# Mutating a minibinder against a Paenibacillus MarR regulator

A lone tryptophan, flanked by tyrosines and methionines, marks the largely helical binding site on this target, a DNA-binding MarR family transcriptional regulator from Paenibacillus. The binder is a 67-residue miniprotein that meets it with two helices. All structures and binding effects here are computed estimates, untested by experiment.

Target sequence: MEDKIFKDCMYFTATRLYRAISRMAEEAFVSTGLSPTYAFLMMMVYKDPGISQRDLAEQLHITPSTLTRLIDKLENKALVERQIDGKKTNVKLTPEGTDMNQTIMECWNKLYERYCEILGENEAKFLTEQLYATSLKLEQ

Starting binder, the first running best: SDDDAALKLQKLALMMLMDEYAYYVRKSNSGGEDSEEAKERADAIMDAAIDVFARIVQNDDDDDDDD

In silico complex, binder last:
Amino acid sequence: MEDKIFKDCMYFTATRLYRAISRMAEEAFVSTGLSPTYAFLMMMVYKDPGISQRDLAEQLHITPSTLTRLIDKLENKALVERQIDGKKTNVKLTPEGTDMNQTIMECWNKLYERYCEILGENEAKFLTEQLYATSLKLEQ
Amino acid sequence: SDDDAALKLQKLALMMLMDEYAYYVRKSNSGGEDSEEAKERADAIMDAAIDVFARIVQNDDDDDDDD
């Protein structure tokens, strides 16, 4: 019973924090429509244009089938394109994907600056580190 | 369920890691006296972000559509 009450309080506070952060992000990103997962994947392709899907899956520690599913969605949005090179499938951002990635990176930078104005820089770093560490511990 | 809370925290962690990553990438490119330290922090953040990303997408087998 006590464990349930504690988990419910954590669920409530985490949900409240997620909504607050998402509202700030929505104000900055109204037109992108991408989840953090897909925005992160686009940035990884941007960092290494022409990377093979096999090498990208290895870098991301995910299966090739999982990566193919995610790239399919970005390709359907015309943000990524595939190129067959022999037996390899390489990926890169389209011009529209590149423009969107640059806009996303600027918005992420501005969001971090706003977090620092509200919380203080040391507090923003600490919060990020605690969210990361806590997310890993709760998996077990 | 506990799974909903963990997934929300993982997604929130990824968002916060990417916001901080973008800041330190910009700082590392500025050429200031802290540019080497900023580069090291950005690299560490990227390693953490990859780990969180992999856990999110591997644990979310039934949901192909993340908004």

## K11F+E20K+A48S+D67Q

What is the expected binding outcome of K11F+E20K+A48S+D67Q?

Prediction: Probably unchanged binding. In the first helix, binder F11 reaches target P36, and position 20 stays against target Y112 despite its reversed charge. In the second, S48 loses target Y132. The pose shifts, apparently trading old contacts for new, and the starting design stays.

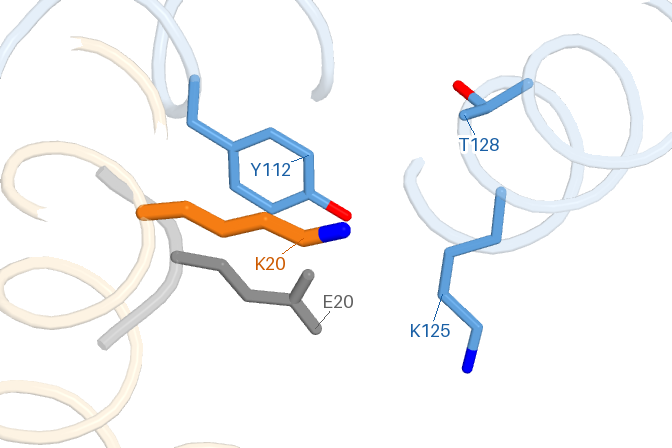
E20K beside target Y112, K125 and T128, with the old side chain gray, the new one orange and target residues blue. Throughout, dashed lines are the polar contacts of just the one model drawn; the text goes by what most predictions agree on, which may be fewer bonds.

## L9A+D19H+A48P+D67S

Does the L9A+D19H+A48P+D67S mutant bind less well than the running best?

Prediction: Yes, less well. Binder H19 still lies among target W108, L111, Y112 and Y115, but lacks the aspartate's hydrogen bond to Y115. Binder A9 no longer reaches target A14, and proline may strain the second helix. No single cause can be separated out.

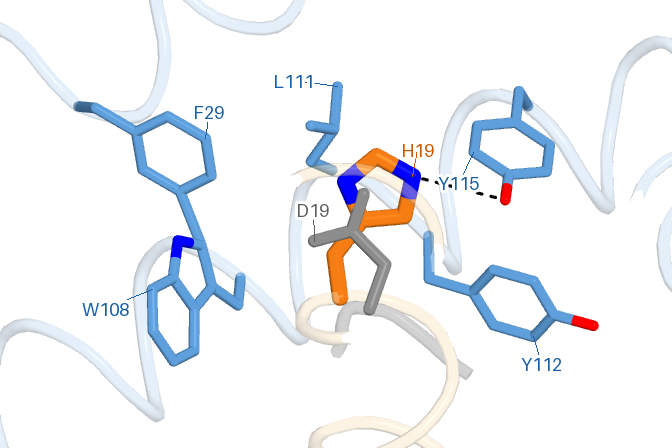
D19H with target W108, L111, Y112 and Y115.

## D2E+L9V+L14W+Y24W

How would D2E+L9V+L14W+Y24W change engagement with the target?

Prediction: It weakens engagement. Binder W14 adds target T37 and W108 to the leucine's partners, P36 and F40, while V9 moves from target A14 to T134, S135 and L138. Binder W24, however, loses the tyrosine's hydrogen bonds to target E121 and K125, which may outweigh those gains.

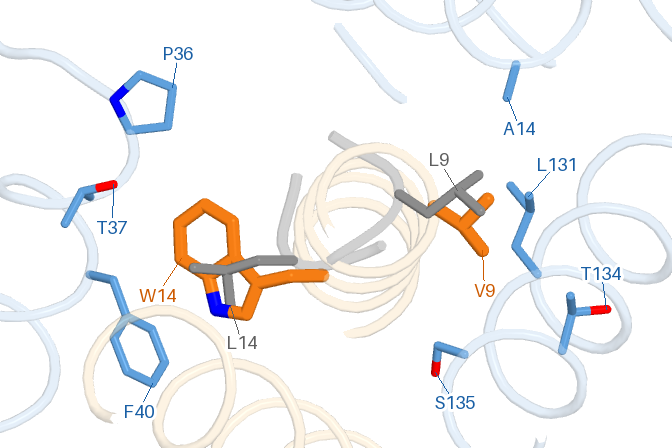
L9V and L14W with target A14, P36, F40, T134 and S135.

## A5Y+K8L+E20R+F53I

Does A5Y+K8L+E20R+F53I give the target a stronger partner than the running best?

Prediction: No, a far weaker one. The mutant cannot be placed reliably, so its contacts are unknown. Losing the binder's F53 ring, which lay against target T37, F40 and L60, is one possible cause among the mutations.

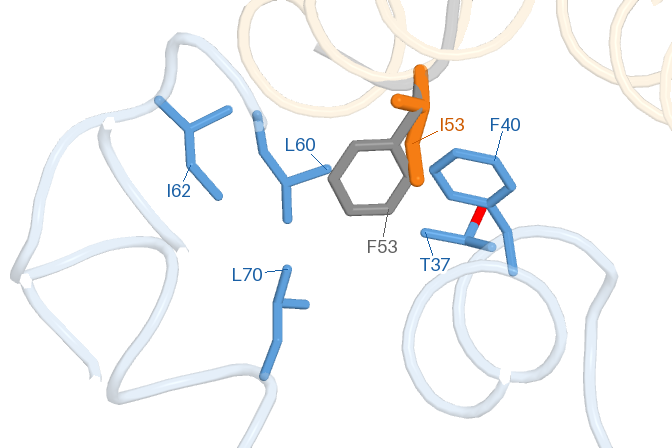
F53I, laid onto the earlier design's pose, with target T37, F40 and L60.

## M46F

Does M46F compromise recognition of the target?

Prediction: Yes, severely. Binder F46 meets the same target residues as the methionine, F40, M43, M44 and K47, so the contacts do little to explain the drop. Perhaps this patch needs a flexible chain and accommodates a rigid ring poorly.

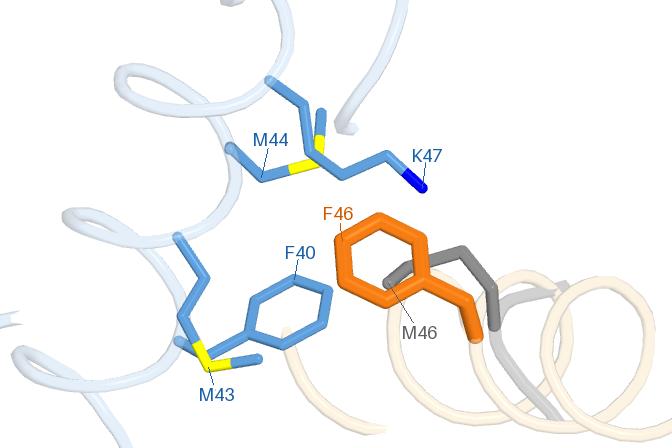
M46F with target F40, M43, M44 and K47.

## M15L+Y23F+A48I+F53Y

Does M15L+Y23F+A48I+F53Y give better affinity than the running best has?

Prediction: No, poorer affinity. Binder Y53 adds a hydrogen bond to the backbone of target T37, though its hydroxyl may be costly in largely nonpolar surroundings. Binder L15 trades target P36 for A25, F23 loses target E113, and I48 keeps target Y132. The cause remains unresolved.

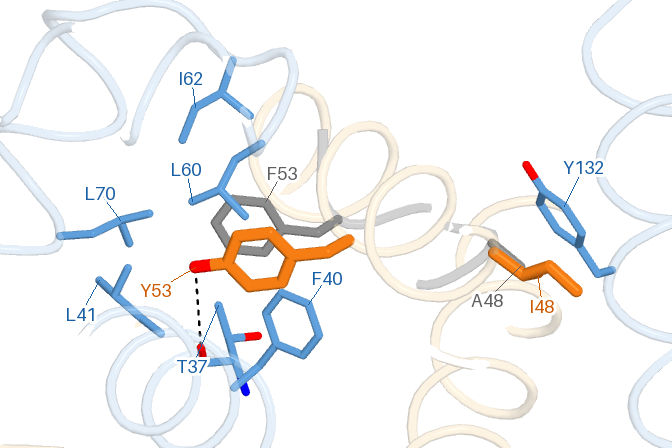
F53Y and A48I with target T37, F40, L60 and Y132.

## Q10F

What is the expected binding outcome of Q10F?

Prediction: Probably diminished binding. Binder Q10 hydrogen-bonds to target E139, whereas phenylalanine can only rest against E139 and S135. Farther along the helix, binder L14 loses target P36 and Y24 loses its bond to target E121, so the cost may reach beyond the mutated position.

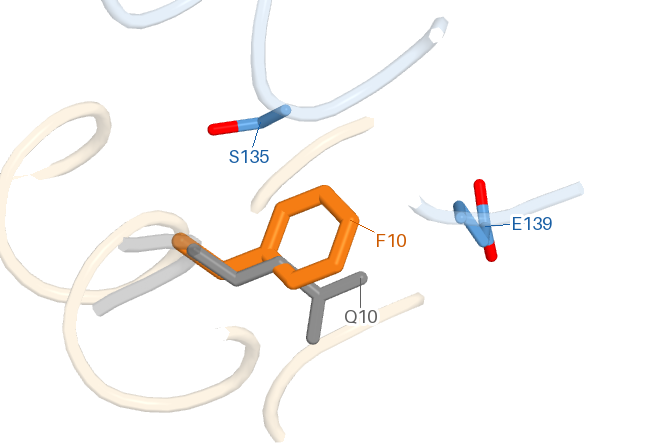
Q10F with target S135 and E139.

## A13G+D19A+V52Y+D65G

Does the A13G+D19A+V52Y+D65G mutant bind less well than the running best?

Prediction: No, about as well. Binder A19 gives up target W108 and the bond to Y115, and G13 loses target L131. Binder Y52 gains hydrogen bonds to target S135 and the backbone of L131 and Y132, which may compensate. The starting design stays.

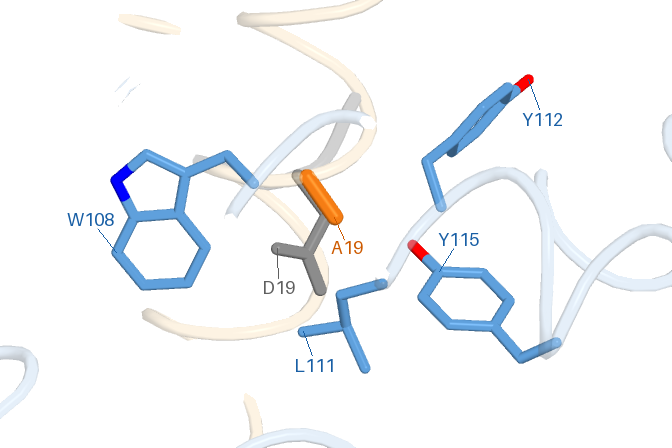
D19A with target W108, L111, Y112 and Y115.

## A13G+M15F+R55H+D66E

How would A13G+M15F+R55H+D66E change engagement with the target?

Prediction: It leaves engagement about unchanged. In a shifted pose, binder F15 leaves target I21 and reaches A28, F29 and W108. Binder H55 loses the arginine's salt bridge to target E139, while E66 in the tail forms one with target K73. Gains and losses seem to cancel, and nothing is kept.

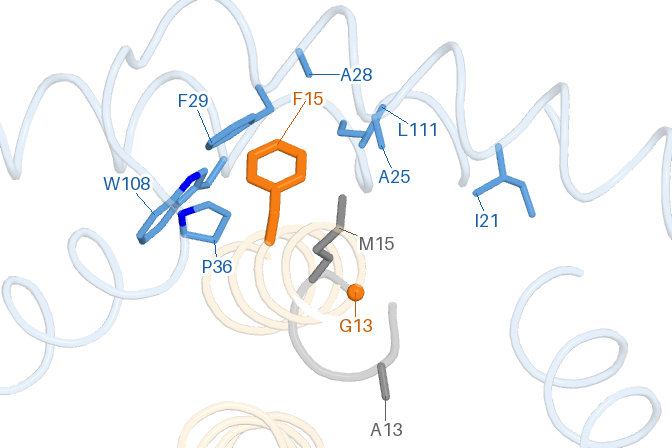
M15F and A13G with target I21, F29, P36 and W108.

## A22Y

Does A22Y give the target a stronger partner than the running best?

Prediction: No, a weaker one. Binder A22 fits against target M105, W108 and N109. Tyrosine reaches target M43 but loses N109, and the neighbouring binder Y21 loses target M105, suggesting that the ring crowds a spot suited to a methyl group.

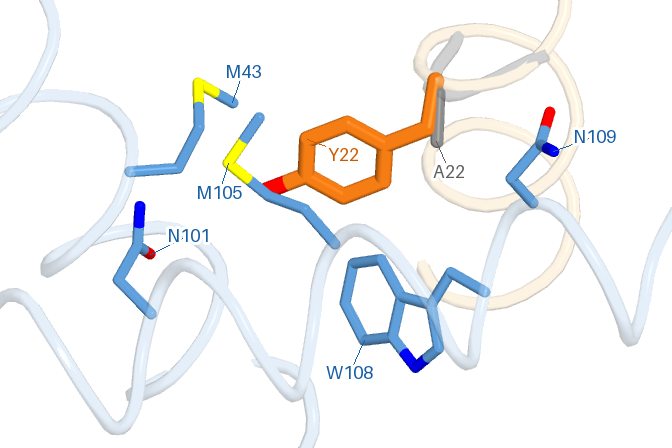
A22Y with target M43, M105, W108 and N109.

## A5L+K8L+D19G+Q58R

Does A5L+K8L+D19G+Q58R compromise recognition of the target?

Prediction: No, recognition improves, and this mutant becomes the running best. Binder L5 extends from target Y11 to M10 and L138, and L8 from target T15 to Y11, A14 and Y18, covering more nonpolar surface.

Binder G19 only grazes target W108, Y112 and Y115, but removing a charge from among these rings may repay the lost hydrogen bond. Binder R58 keeps the bond to the backbone of target H61. The credit belongs to the set, since none is tested alone.

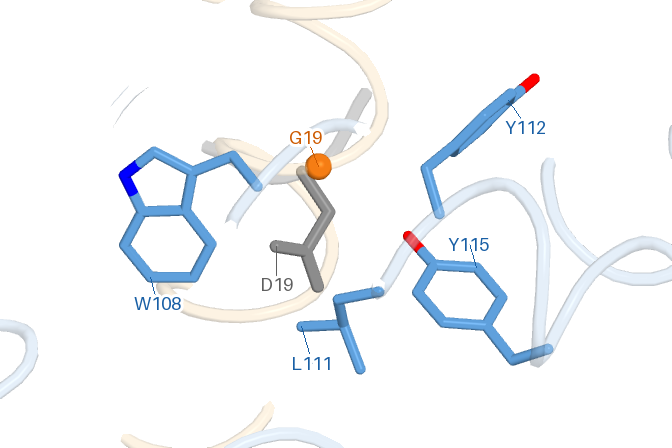
D19G with target W108, L111, Y112 and Y115.

## L14F

Does L14F give better affinity than the running best has?

Prediction: Yes, better affinity, and F14 is carried forward. Its target partners remain P36 and F40, but a flat ring plausibly fits proline and phenylalanine more closely than leucine does. The larger tryptophan appeared here only alongside other mutations, so the upper size limit is uncertain.

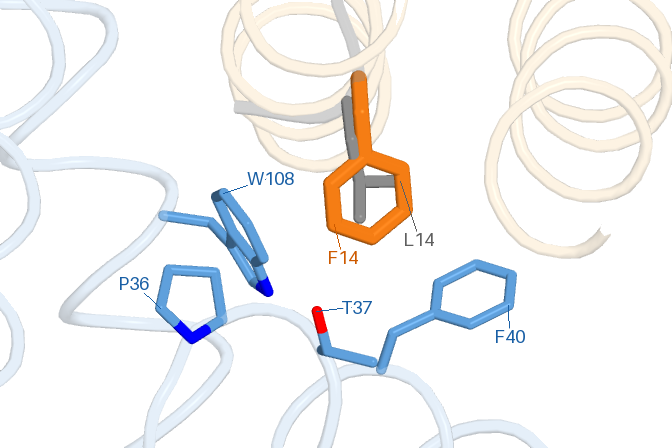
L14F with target P36, T37, F40 and W108.

## G19N+E20F+E36D+D51S

What is the expected binding outcome of G19N+E20F+E36D+D51S?

Prediction: Probably greatly diminished binding. Binder N19 returns to the target's aromatic cluster and bonds to the backbone of Y112, F20 adds target A124 and T128, and S51 keeps the bond to target Y132. The added contacts do not explain the fall. Crowding is possible, as binder M16 loses its backbone hydrogen bond to target Y115.

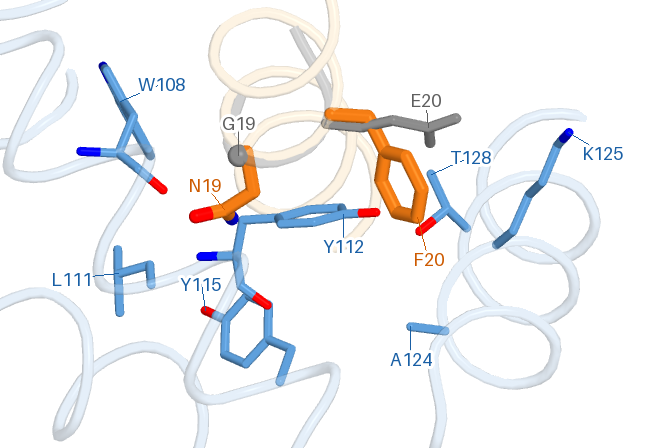
E20F and G19N with target W108, Y112, Y115, K125 and T128.

## Q10F on the updated binder

Does the Q10F mutant now bind less well than the running best?

Prediction: No, about as well. The hydrogen bond to target E139 disappears again, but the ring now touches target L136 as well as S135 and E139, and other contacts hold. The cost evidently depends on the surrounding design. Binder Q10 stays.

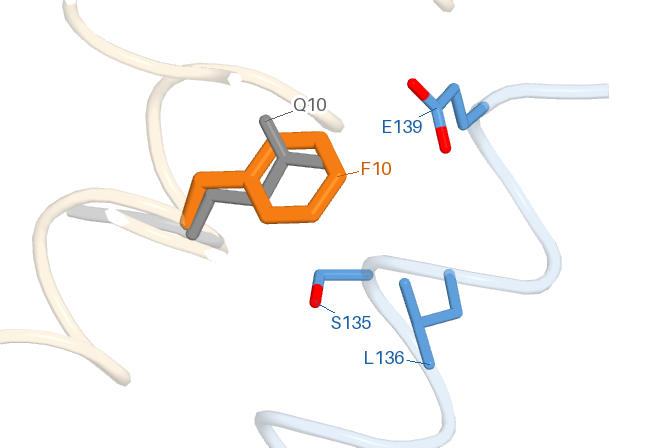
Q10F with target S135, L136 and E139.

## L12V

How would L12V change engagement with the target?

Prediction: It leaves engagement about unchanged. The shorter valine loses target I21 but retains L17, Y18 and L131, which seems enough for this hydrophobic patch. Binder L12 stays.

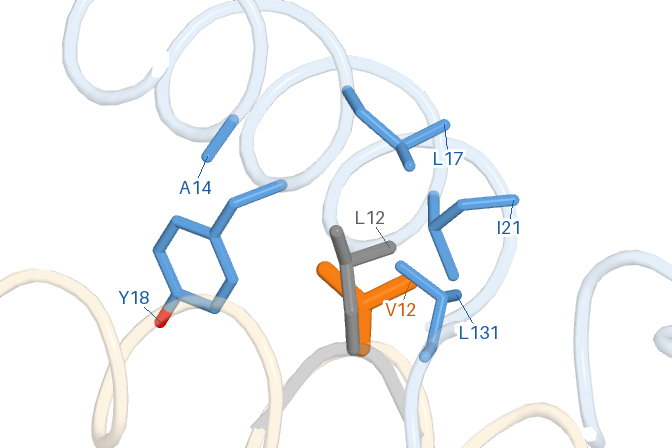
L12V with target L17, Y18, I21 and L131.

## S1I+A13Y+A48L+R58H

Does S1I+A13Y+A48L+R58H give the target a stronger partner than the running best?

Prediction: No, a weaker one. Binder I1 gains target Y11, and Y13 trades target L131 for T128. Binder L48 loses target Y132, and H58 loses the bond to the backbone of target H61. These second-helix losses may contribute, as may the bulk at binder position 13.

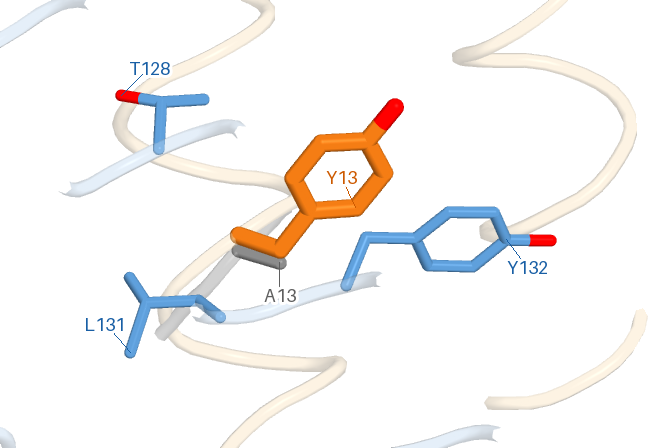
A13Y with target T128, L131 and Y132.

## A48I

Does A48I compromise recognition of the target?

Prediction: No, recognition is essentially unaffected. Isoleucine touches only target Y132, as alanine does, so the extra bulk seems to offer little. The mutation is not kept.

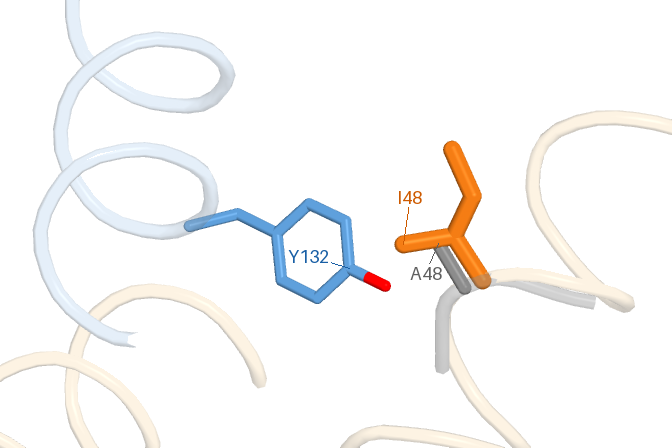
A48I with target Y132.

## The overall best design

The best design carries A5L+K8L+L14F+D19G+Q58R and is predicted to bind better than the start, with a confidently modelled interface.

Final sequence: SDDDLALLLQKLAFMMLMGEYAYYVRKSNSGGEDSEEAKERADAIMDAAIDVFARIVRNDDDDDDDD

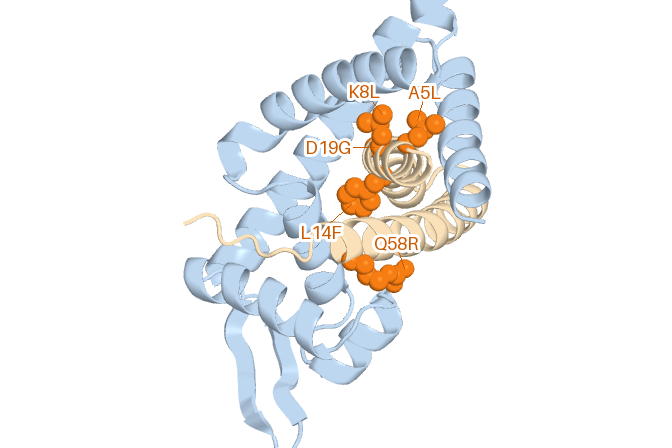
The final complex, with the target pale blue, the binder pale orange and side chains that differ from the start as orange spheres.

## What this target wants

The predictions favor nonpolar side chains of fitting shape. Target F40 gathers binder F14, M18, M46, I50 and F53. Here phenylalanine improves on leucine at position 14, while methionine is strongly preferred to phenylalanine at 46. Binder position 12 accepts leucine or valine against target L17, Y18 and L131, and leucines at 5 and 8 belong to the favored set near target Y11.

Beside target W108, the predictions favor alanine over tyrosine at binder position 22. Glycine or alanine also seems suitable at 19, though that evidence comes only from combined mutations.

The modelled polar links worth retaining join binder Y24 to target K125, D51 to target Y132, R55 to target E139, and R58 to the backbone of target H61, although none is tested alone. The predictions argue against rings at binder positions 22 and 46, and against adding bulk merely to touch more of the target.